# Changing an antibody Fv against the KH-like domain of Der

The target is the KH-like domain of the GTPase Der from Haemophilus influenzae.

Target sequence: QKMTTSLLTRILQMATDEHQPPMIGGRRIKLKYAHPGGYNPPIIVVHGNQMDKLPDSYKRYLSNYYRKSLKIIGSPIRLLFQEGS

Starting Fv, numbered sequentially along its heavy (HC) and light (LC) chains: VH: EVQLLESGGGLVQPGGSLRLSCAASGFTISSYIMSWVRQAPGKGLEWVSSITRLVIMTYYADSVKGRFTISRDNSKNTLYLQMNSLRAEDTAVYYCARESKPRSTSHRYLPVWGQGTTVTVSS VL: QAVLTQPASLSASPGASASLTCTLRSGLSVRDYTIYWYQQKPGSPPQYLLRYESDSNKQQGSGVPSRFSGSKDASANAGILLISGLQSEDEADYYCMIKEVQVQVFGGGTKLTVL

Predicted structure:
């Protein structure tokens, strides 16, 4: 399966619709889009606001969601979280 | 019109197994996050397990991890809870619940609870 | 330390108001959680009443009278269920709940008596 920005962003939208990101300081963490960051292992870069405050539990949820959505079995996947743009 | 009906409860000895069923009507079970919540006699509510929709993920309370398995059969519109290695503290009424959708204010997407089925674990 | 603390019991007169609290443990902020509320009458399953995140993000359950409302008291770090114009049928157990991803945590419940 080829990872594209449109595919990864669509999966991100599905994941956040299933479980909204948490609020920190009364503001909901916003996940904006995702794109490929590399292969072997697959790297997915997620952009949003308040990324430094995203709890590890939500990061694990997203990683599991992407792994299952992309049907990645037996190999690691890395998510990187970047603030903004 | 939306209904959840649990069954499969009963009396079982410690170490035994039971499978609970929850038949859904008036909605498609695979379109919602579904949960099991239990209530021991005279006690409060305790979440047990949940199963998600499109990308199936399962979640369990620490008290039941490794012993209970949540699943669903979309062709029968039915949710299941397989309970193994039962203990006295698992004695409770078990409720099946449909979760609300997070951003919807529509009454079609509200939480719904079943009537419950009783599990008694006793020697 | 319990994640959510509710008083075990509360009494109020018919026609009065009852304010049921759901206090989050230290380290959690009520500002950051949607608070879900459920009513349970003896011998019956729980029923969803409402959820409250903010005045712009709240939901009343189907058939739940407007005299039931939710709010937050940030200084007490608590969610609040307000029941105004109390009626005898409001006598019940009331539970609050919060979620972390899909992990749910219920409070211990408050038994409301209408005398």
């Amino acid at each position: 399966q080829k990872m594209t920005t449109s595919l990864l962003t669509r999966i991100l939208q599905m994941a956040t619709d299933e479980h909204q990101p948490p609020m920190i300081g009364g503001r909901r963490i916003k996940l904006k889009y995702a794109h490929p960051g590399g292969y072997n292992p697959p790297i997915i870069v997620v952009h949003g606001n308040q990324m430094d405050k995203l709890p590890d539990s939500y990061k694990r949820y997203l990683s599991n969601y992407y792994r299952k959505s992309l049907k990645i079995i037996g190999s690691p996947i890395r998510l990187l979280f970047q603030e903004g743009s | 019109e939306v209904q959840l009906l649990e069954s499969g409860g009963g009396l079982v000895q410690p170490g035994g197994s039971l499978r609970l069923s929850c038949a859904a009507s008036g909605f498609t079970i695979s379109s919602y996050i579904m949960s099991w919540v239990r209530q021991a006699p005279g006690k409060g509510l305790e979440w047990v397990s949940s199963i998600t929709r499109l990308v199936i993920m399962t979640y369990y309370a620490d008290s039941v991890k490794g012993r209970f398995t949540i699943s669903r059969d979309n062709s029968k519109n039915t949710l299941y809870l397989q309970m193994n290695s039962l203990r006295a503290e698992d004695t409770a009424v078990y409720y099946c619940a449909r979760e609300s959708k997070p951003r919807s204010t529509s009454h079609r997407y509200l939480p719904v609870w079943g009537q419950g089925t009783t599990v008694t674990v006793s020697s | 330390q319990a994640v959510l603390t509710q008083p075990a019991s509360l009494s109020a007169s018919p026609g009065a108001s009852a304010s049921l609290t759901c206090t989050l443990r230290s380290g959690l902020s009520v500002r950051d959680y949607t608070i879900y509320w459920y009513q349970q009458k003896p011998g019956s399953p729980p029923q969803y009443l409402l959820r409250y995140e903010s005045d712009s993000n709240k939901q009343q359950g189907s058939g739940v009278p407007s005299r039931f409302s939710g709010s937050k008291d940030a200084s007490a770090n608590a969610g609040i269920l307000l029941i105004s114009g109390l009626q005898s049928e409001d006598e019940a157990d009331y539970y609050c709940m919060i979620k972390e991803v899909q992990v749910q945590v219920f409070g211990g419940g408050t038994k409301l008596t209408v005398l």

All structures and binding effects here are computed, not measured, and may be mistaken.

## Step 1: LC D32W

Does LC D32W make the association with the target less stable?

Prediction: Yes, far less stable. In CDR-L1, LC Asp32 rests against target Met23 and Ile24 and hydrogen-bonds to the backbone of Gly25 and Gly26. With tryptophan, the binder cannot be placed reliably, perhaps because the ring is too large for this loop. The starting design remains the reference, the best so far, on which each step builds.

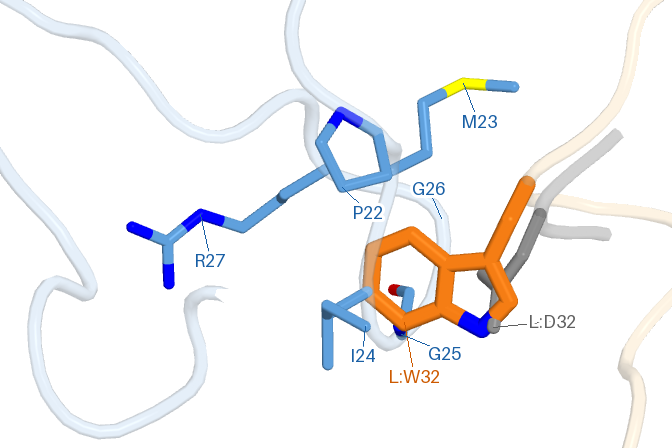
LC D32W laid onto the earlier pose near target Met23 to Gly26, with the old side chain gray, the new one orange and target residues blue. Dashes in these pictures mark polar contacts in a single prediction; the text follows the consensus of the predictions, so the two can differ.

## Step 2: LC Q102V

Is binding with LC Q102V tighter, looser or the same?

Prediction: Tighter. LC Gln102 in CDR-L3 only grazes target His19, whereas valine packs against both His19 and Tyr61. A compact nonpolar group probably suits these rings, outweighing contacts lost elsewhere with target Lys68 and His19. This variant becomes the reference.

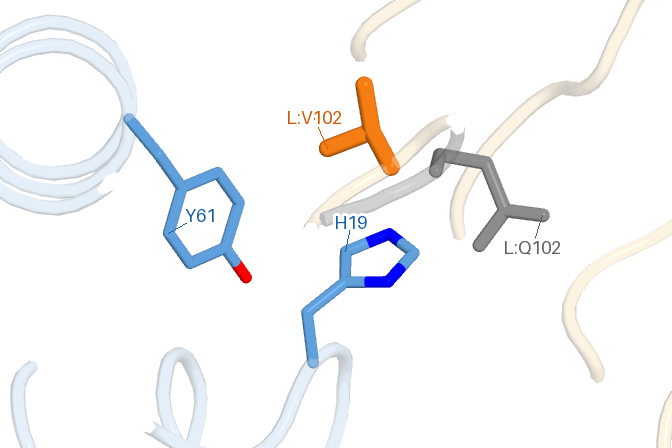
LC Q102V beside target His19 and Tyr61.

## Step 3: HC I56N + LC Y33M + LC V101W

What's the binding verdict on HC I56N + LC Y33M + LC V101W?

Prediction: Unfavorable, with weaker binding. HC residue 56 stays marginal, and LC residue 33 loses a faint touch on target Met23. LC Trp101 lacks valine's backbone hydrogen bond to target His19 and its contact with Tyr58, while LC Val102 loses its packing. Crowding by tryptophan is plausible, but its effect is not isolated. The reference stands.

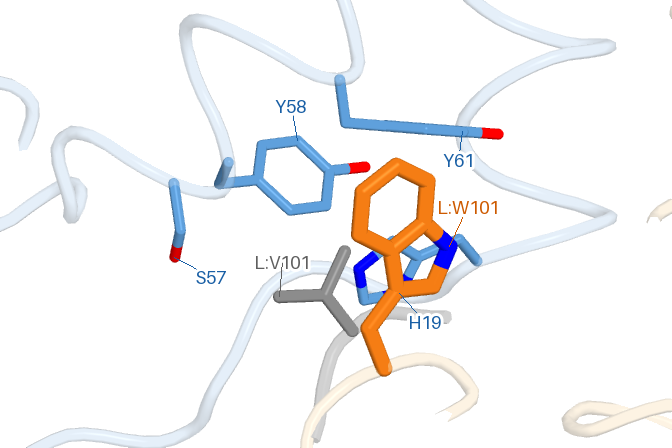
LC V101W with target His19, Tyr58 and Tyr61.

## Step 4: LC R31K + LC V101I

Can I order LC R31K + LC V101I without worrying about losing binding?

Prediction: Yes, binding should hold steady. LC Lys31 lies against target Gly25 and Gly26, replacing arginine's hydrogen bond to the Gly25 backbone. LC Ile101 keeps the backbone bond to target His19 and trades Tyr61 for Ser57. Neither change is kept.

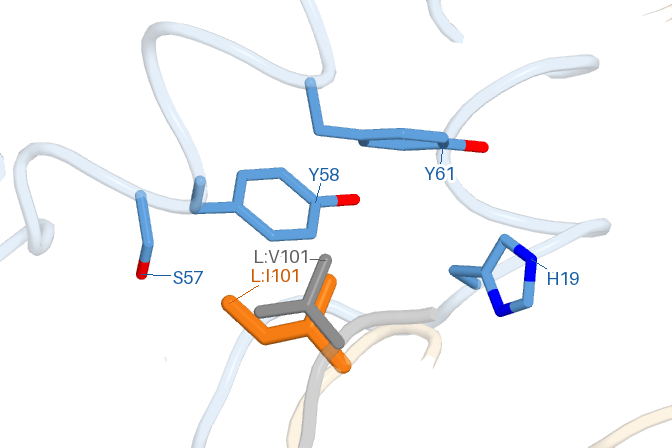
LC V101I with target His19, Ser57, Tyr58 and Tyr61.

## Step 5: HC R53E + LC D32E

Is binding preserved with HC R53E + LC D32E?

Prediction: No, it's reduced. The binder adopts a different pose. HC residue 53 switches its salt bridge from target Glu18 to Arg10, and LC Glu32 leaves the target's glycine loop for His19. Either the charge reversal or the longer acid could drive the shift. Both are dropped.

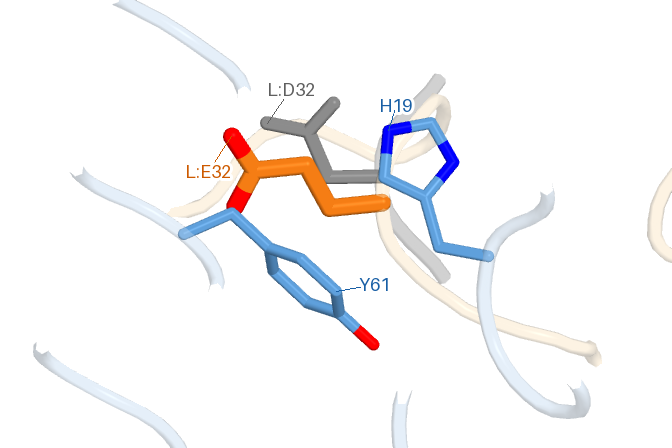
LC D32E near target His19 and Tyr61, with the old binder laid onto the new pose.

## Step 6: LC D32E + LC T34D

Does LC D32E + LC T34D destabilize the complex?

Prediction: Yes, greatly. LC Glu32 still meets target Met23 and Ile24, but neither it nor LC Arg31 hydrogen-bonds to the glycine loop. LC Asp34 gives up threonine's slight contact with target Met23 and Arg28. The missing hydrogen bonds seem the likelier cause, and the reference is unchanged.

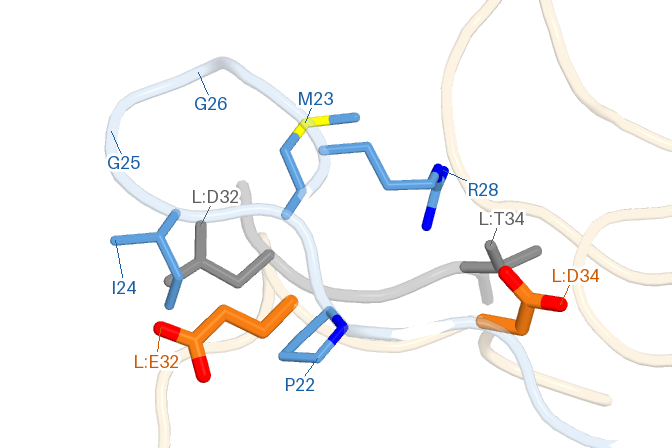
LC D32E + LC T34D beside target Pro22 to Gly26 and Arg28.

## Step 7: LC V101I

Does LC V101I alone give tighter, looser or the same binding?

Prediction: About the same. Like valine, isoleucine makes a backbone hydrogen bond to target His19 and packs against Tyr58. Gaining target Ser57 while losing Tyr61 looks like an even trade, so the reference keeps valine.

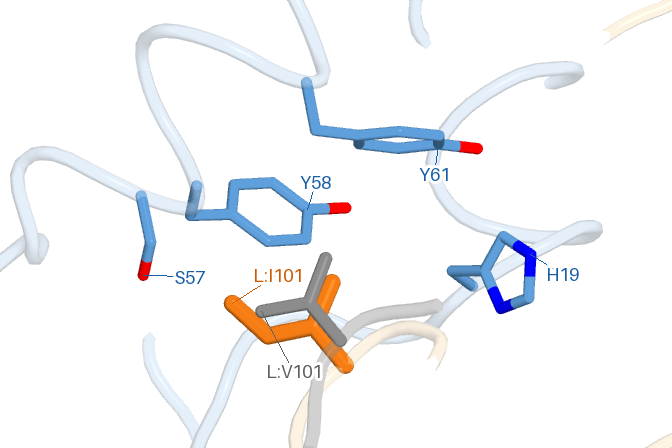
LC V101I among target His19, Ser57, Tyr58 and Tyr61.

## Step 8: HC R53L + HC M57I + HC Y59H

What's the verdict on HC R53L + HC M57I + HC Y59H, all in CDR-H2?

Prediction: Indifferent, with no real change in binding. HC Leu53 touches target Glu18 without arginine's salt bridge or backbone hydrogen bond. HC Ile57 still covers target Asn64 and Tyr65, and HC residue 59 still only brushes Tyr61. The salt bridge may be dispensable, unless the other changes compensate. None is carried forward.

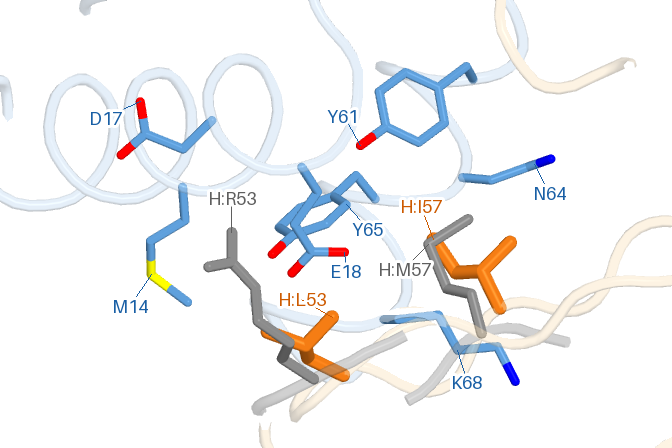
HC M57I + HC R53L with target Asp17, Glu18, Asn64 and Tyr65.

## Step 9: LC D32E

Can I order LC D32E alone and expect to keep binding?

Prediction: No, binding likely drops sharply. Glutamate retains the charge and the packing against target Met23 and Ile24, yet loses the hydrogen bonds to Gly25 and Gly26. LC Arg31 loses its bond to target Gly25 too. One extra methylene apparently puts the carboxylate out of register with the loop's backbone. Aspartate stays.

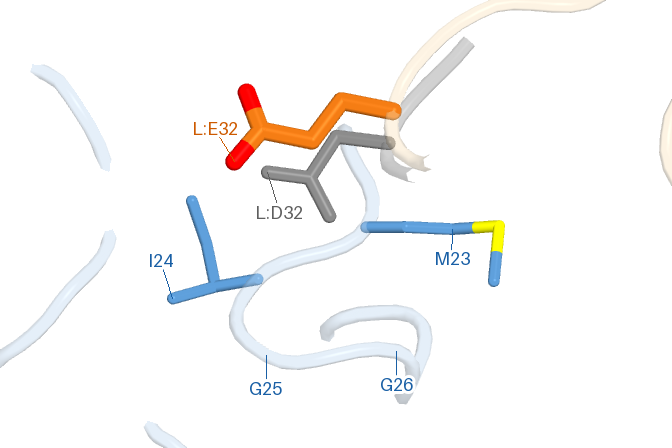
LC D32E beside target Met23, Ile24, Gly25 and Gly26.

## Step 10: HC L54S + LC D32M

Is binding preserved in the HC L54S + LC D32M variant?

Prediction: No, it's much reduced. HC Ser54 exchanges packing against target Met14 for hydrogen bonds to Glu18 and Tyr65. LC Met32 touches target Pro22 and Ile24, but the bonds to the glycine loop vanish again. Step 9 suggests that this loss could be enough to explain the result. Both changes are discarded.

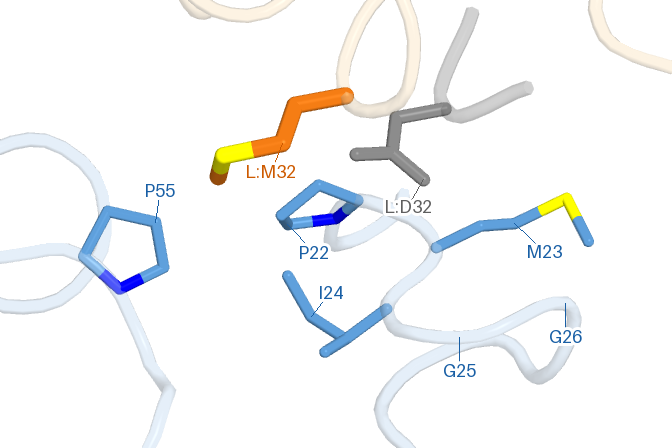
LC D32M with target Pro22 to Gly26 and Pro55.

## Step 11: HC I33V + HC V55L

Does HC I33V + HC V55L make the association less stable?

Prediction: Yes, it becomes less stable. HC Val33 in CDR-H1 still meets target Glu18, and HC Leu55 keeps target Tyr65 and Lys68 while adding Ser69. These contacts do not explain the decline. The reference stands.

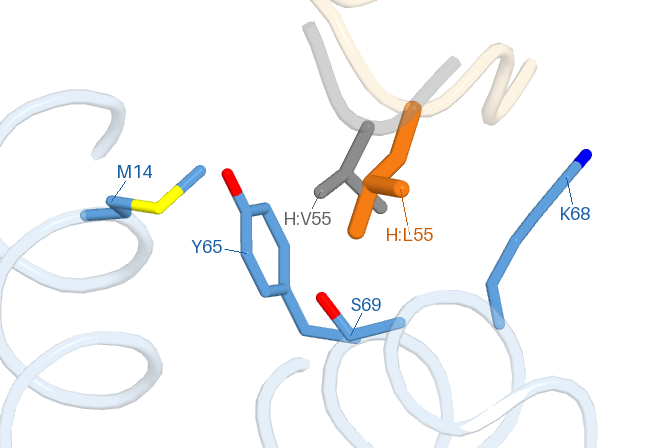
HC V55L near target Tyr65, Lys68 and Ser69.

## Step 12: HC I33R + HC M57L

Tighter, looser or the same: how does HC I33R + HC M57L bind?

Prediction: Tighter. Where isoleucine only packs against target Glu18, HC Arg33 forms a salt bridge with it, hydrogen-bonds to its backbone, and both bonds to and leans on His19. HC Leu57 keeps target Tyr65 and swaps Asn64 for Tyr61. HC Arg53 gives up some contact with target Glu18. The new polar network probably helps, though the two changes are not separated. Both enter the reference.

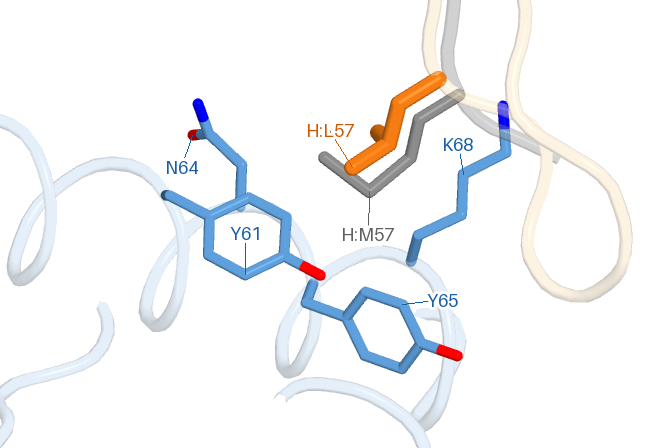
HC M57L against target Tyr61, Asn64, Tyr65 and Lys68.

## Step 13: HC R33G + LC R31A + LC V101G

What's the binding verdict on HC R33G + LC R31A + LC V101G?

Prediction: Unfavorable, with far weaker binding. HC Gly33 loses the network with target Glu18 and His19, LC Ala31 loses the bond to target Gly25, and LC Gly101 makes no lasting contact. CDR-H3 also lets go of target Gln20. The cost cannot be divided among the three changes, and none is kept.

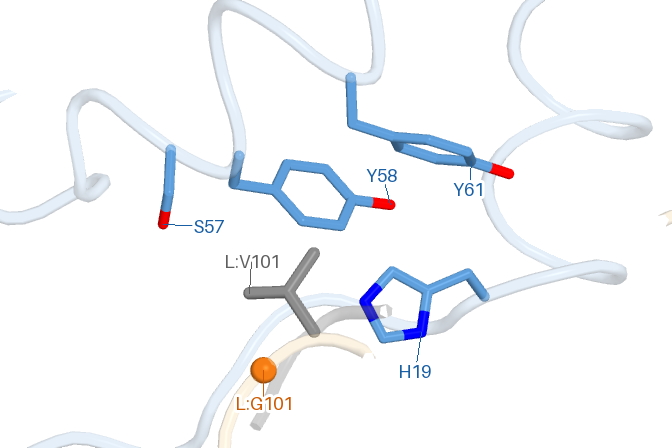
LC V101G with target His19, Tyr58 and Tyr61.

## Step 14: HC L57N

Can I order HC L57N without risking binding?

Prediction: No, binding likely falls steeply. Asparagine hydrogen-bonds to target Lys68 but abandons leucine's packing against Tyr61 and Tyr65. The salt bridge from HC Arg33 to target Glu18 also goes. Since the two side chains are similar in size, this aromatic patch seems to need a nonpolar partner. Leucine stays.

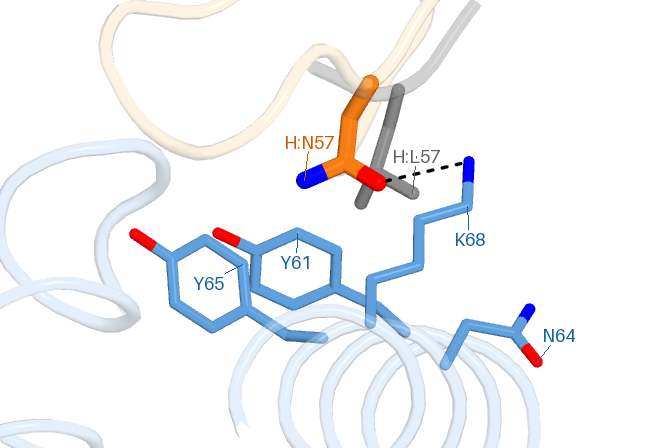
HC L57N beside target Tyr61, Tyr65 and Lys68.

## Step 15: HC R33Y + LC V102Q

Does HC R33Y + LC V102Q preserve binding?

Prediction: No, it's reduced. HC Tyr33 rests on target His19 but makes none of arginine's polar bonds. LC Gln102 leaves target His19 and only skims Ser57 and Arg60. The reversal of step 2 probably contributes, so tyrosine's share is uncertain. The reference is unchanged.

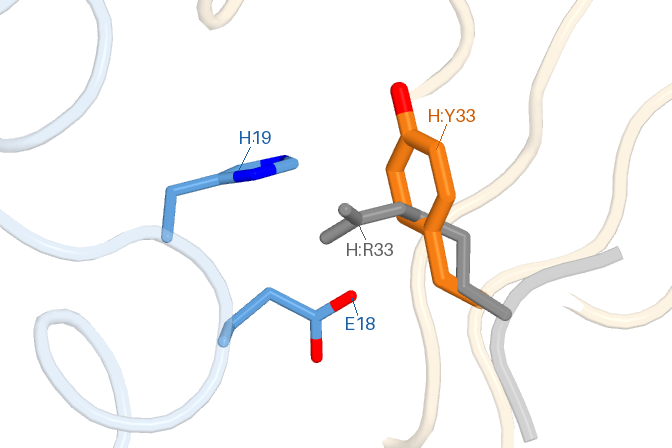
HC R33Y with target Glu18 and His19.

## Step 16: HC T52D + HC I56G + LC V101I

Does HC T52D + HC I56G + LC V101I make the complex less stable?

Prediction: No, it becomes more stable. HC Asp52 adds a hydrogen bond to target His19, despite sitting near the like charge of Glu18. HC Gly56 loses a backbone bond to target Lys68, while LC Ile101 extends its packing from target Tyr58 to Pro55 and Ser57. Elsewhere, HC Leu57 gains contact with target Lys68, and HC Tyr59 with target Tyr61. LC V101I alone is neutral in step 7, so the gain may depend on the HC changes or on the combination. All three join the reference.

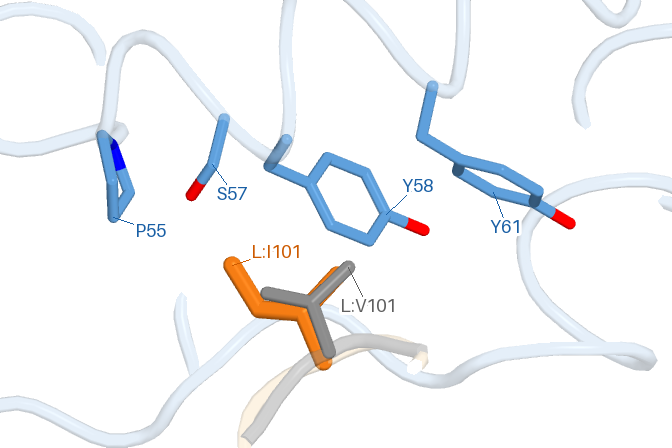
LC V101I with target Pro55, Ser57, Tyr58 and Tyr61.

## Step 17: HC R103H

Is binding with HC R103H tighter, looser or the same?

Prediction: About the same. In CDR-H3, HC Arg103 forms a salt bridge with target Asp17 and packs against Gln20. Histidine instead hydrogen-bonds to target Gln20, which may offset the lost bridge. The reference keeps arginine.

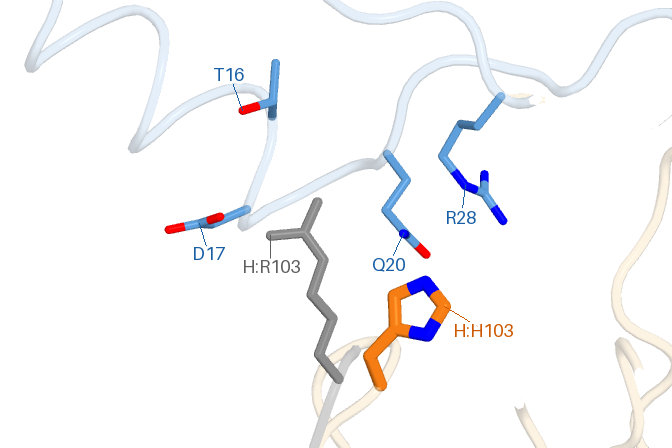
HC R103H near target Asp17 and Gln20.

## Which design comes out best?

The reference from step 16 is predicted to bind far better than the start. It carries HC I33R + HC T52D + HC I56G + HC M57L + LC V101I + LC Q102V.

Final sequence: VH: EVQLLESGGGLVQPGGSLRLSCAASGFTISSYRMSWVRQAPGKGLEWVSSIDRLVGLTYYADSVKGRFTISRDNSKNTLYLQMNSLRAEDTAVYYCARESKPRSTSHRYLPVWGQGTTVTVSS VL: QAVLTQPASLSASPGASASLTCTLRSGLSVRDYTIYWYQQKPGSPPQYLLRYESDSNKQQGSGVPSRFSGSKDASANAGILLISGLQSEDEADYYCMIKEIVVQVFGGGTKLTVL

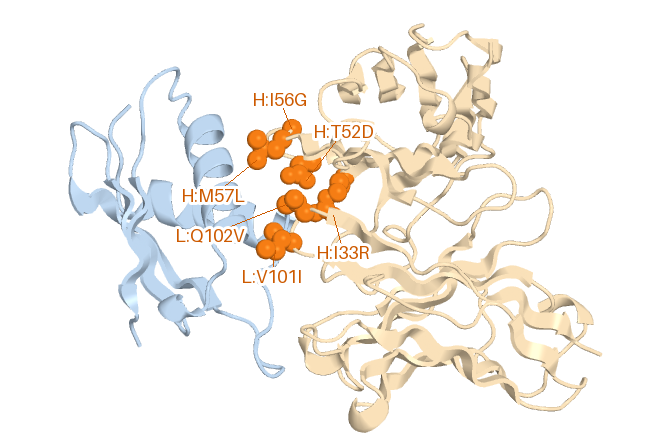
The final complex, with the target pale blue, the binder pale orange and side chains that differ from the start as orange spheres.

## What does this target want from a binder?

The predictions most clearly favor LC Asp32, a short acid that hydrogen-bonds to the backbone of target Gly25 and Gly26. They also favor medium-sized nonpolar side chains against the target's rings: HC Leu57 on Tyr61 and Tyr65, LC Val102 on His19 and Tyr61, and valine or isoleucine at LC 101 on Tyr58. Around target Glu18 and His19, they favor the polar contacts of HC Arg33 and possibly HC Asp52, though each arrives alongside other changes. The salt bridges from HC Arg53 and HC Arg103 appear more negotiable.

The predictions argue against replacing LC Asp32, even with glutamate, and against polar asparagine at HC 57. Less certainly, because the evidence comes from combined changes, they disfavor tryptophan or glycine at LC 101, removing HC Arg33, and placing an acid at HC 53.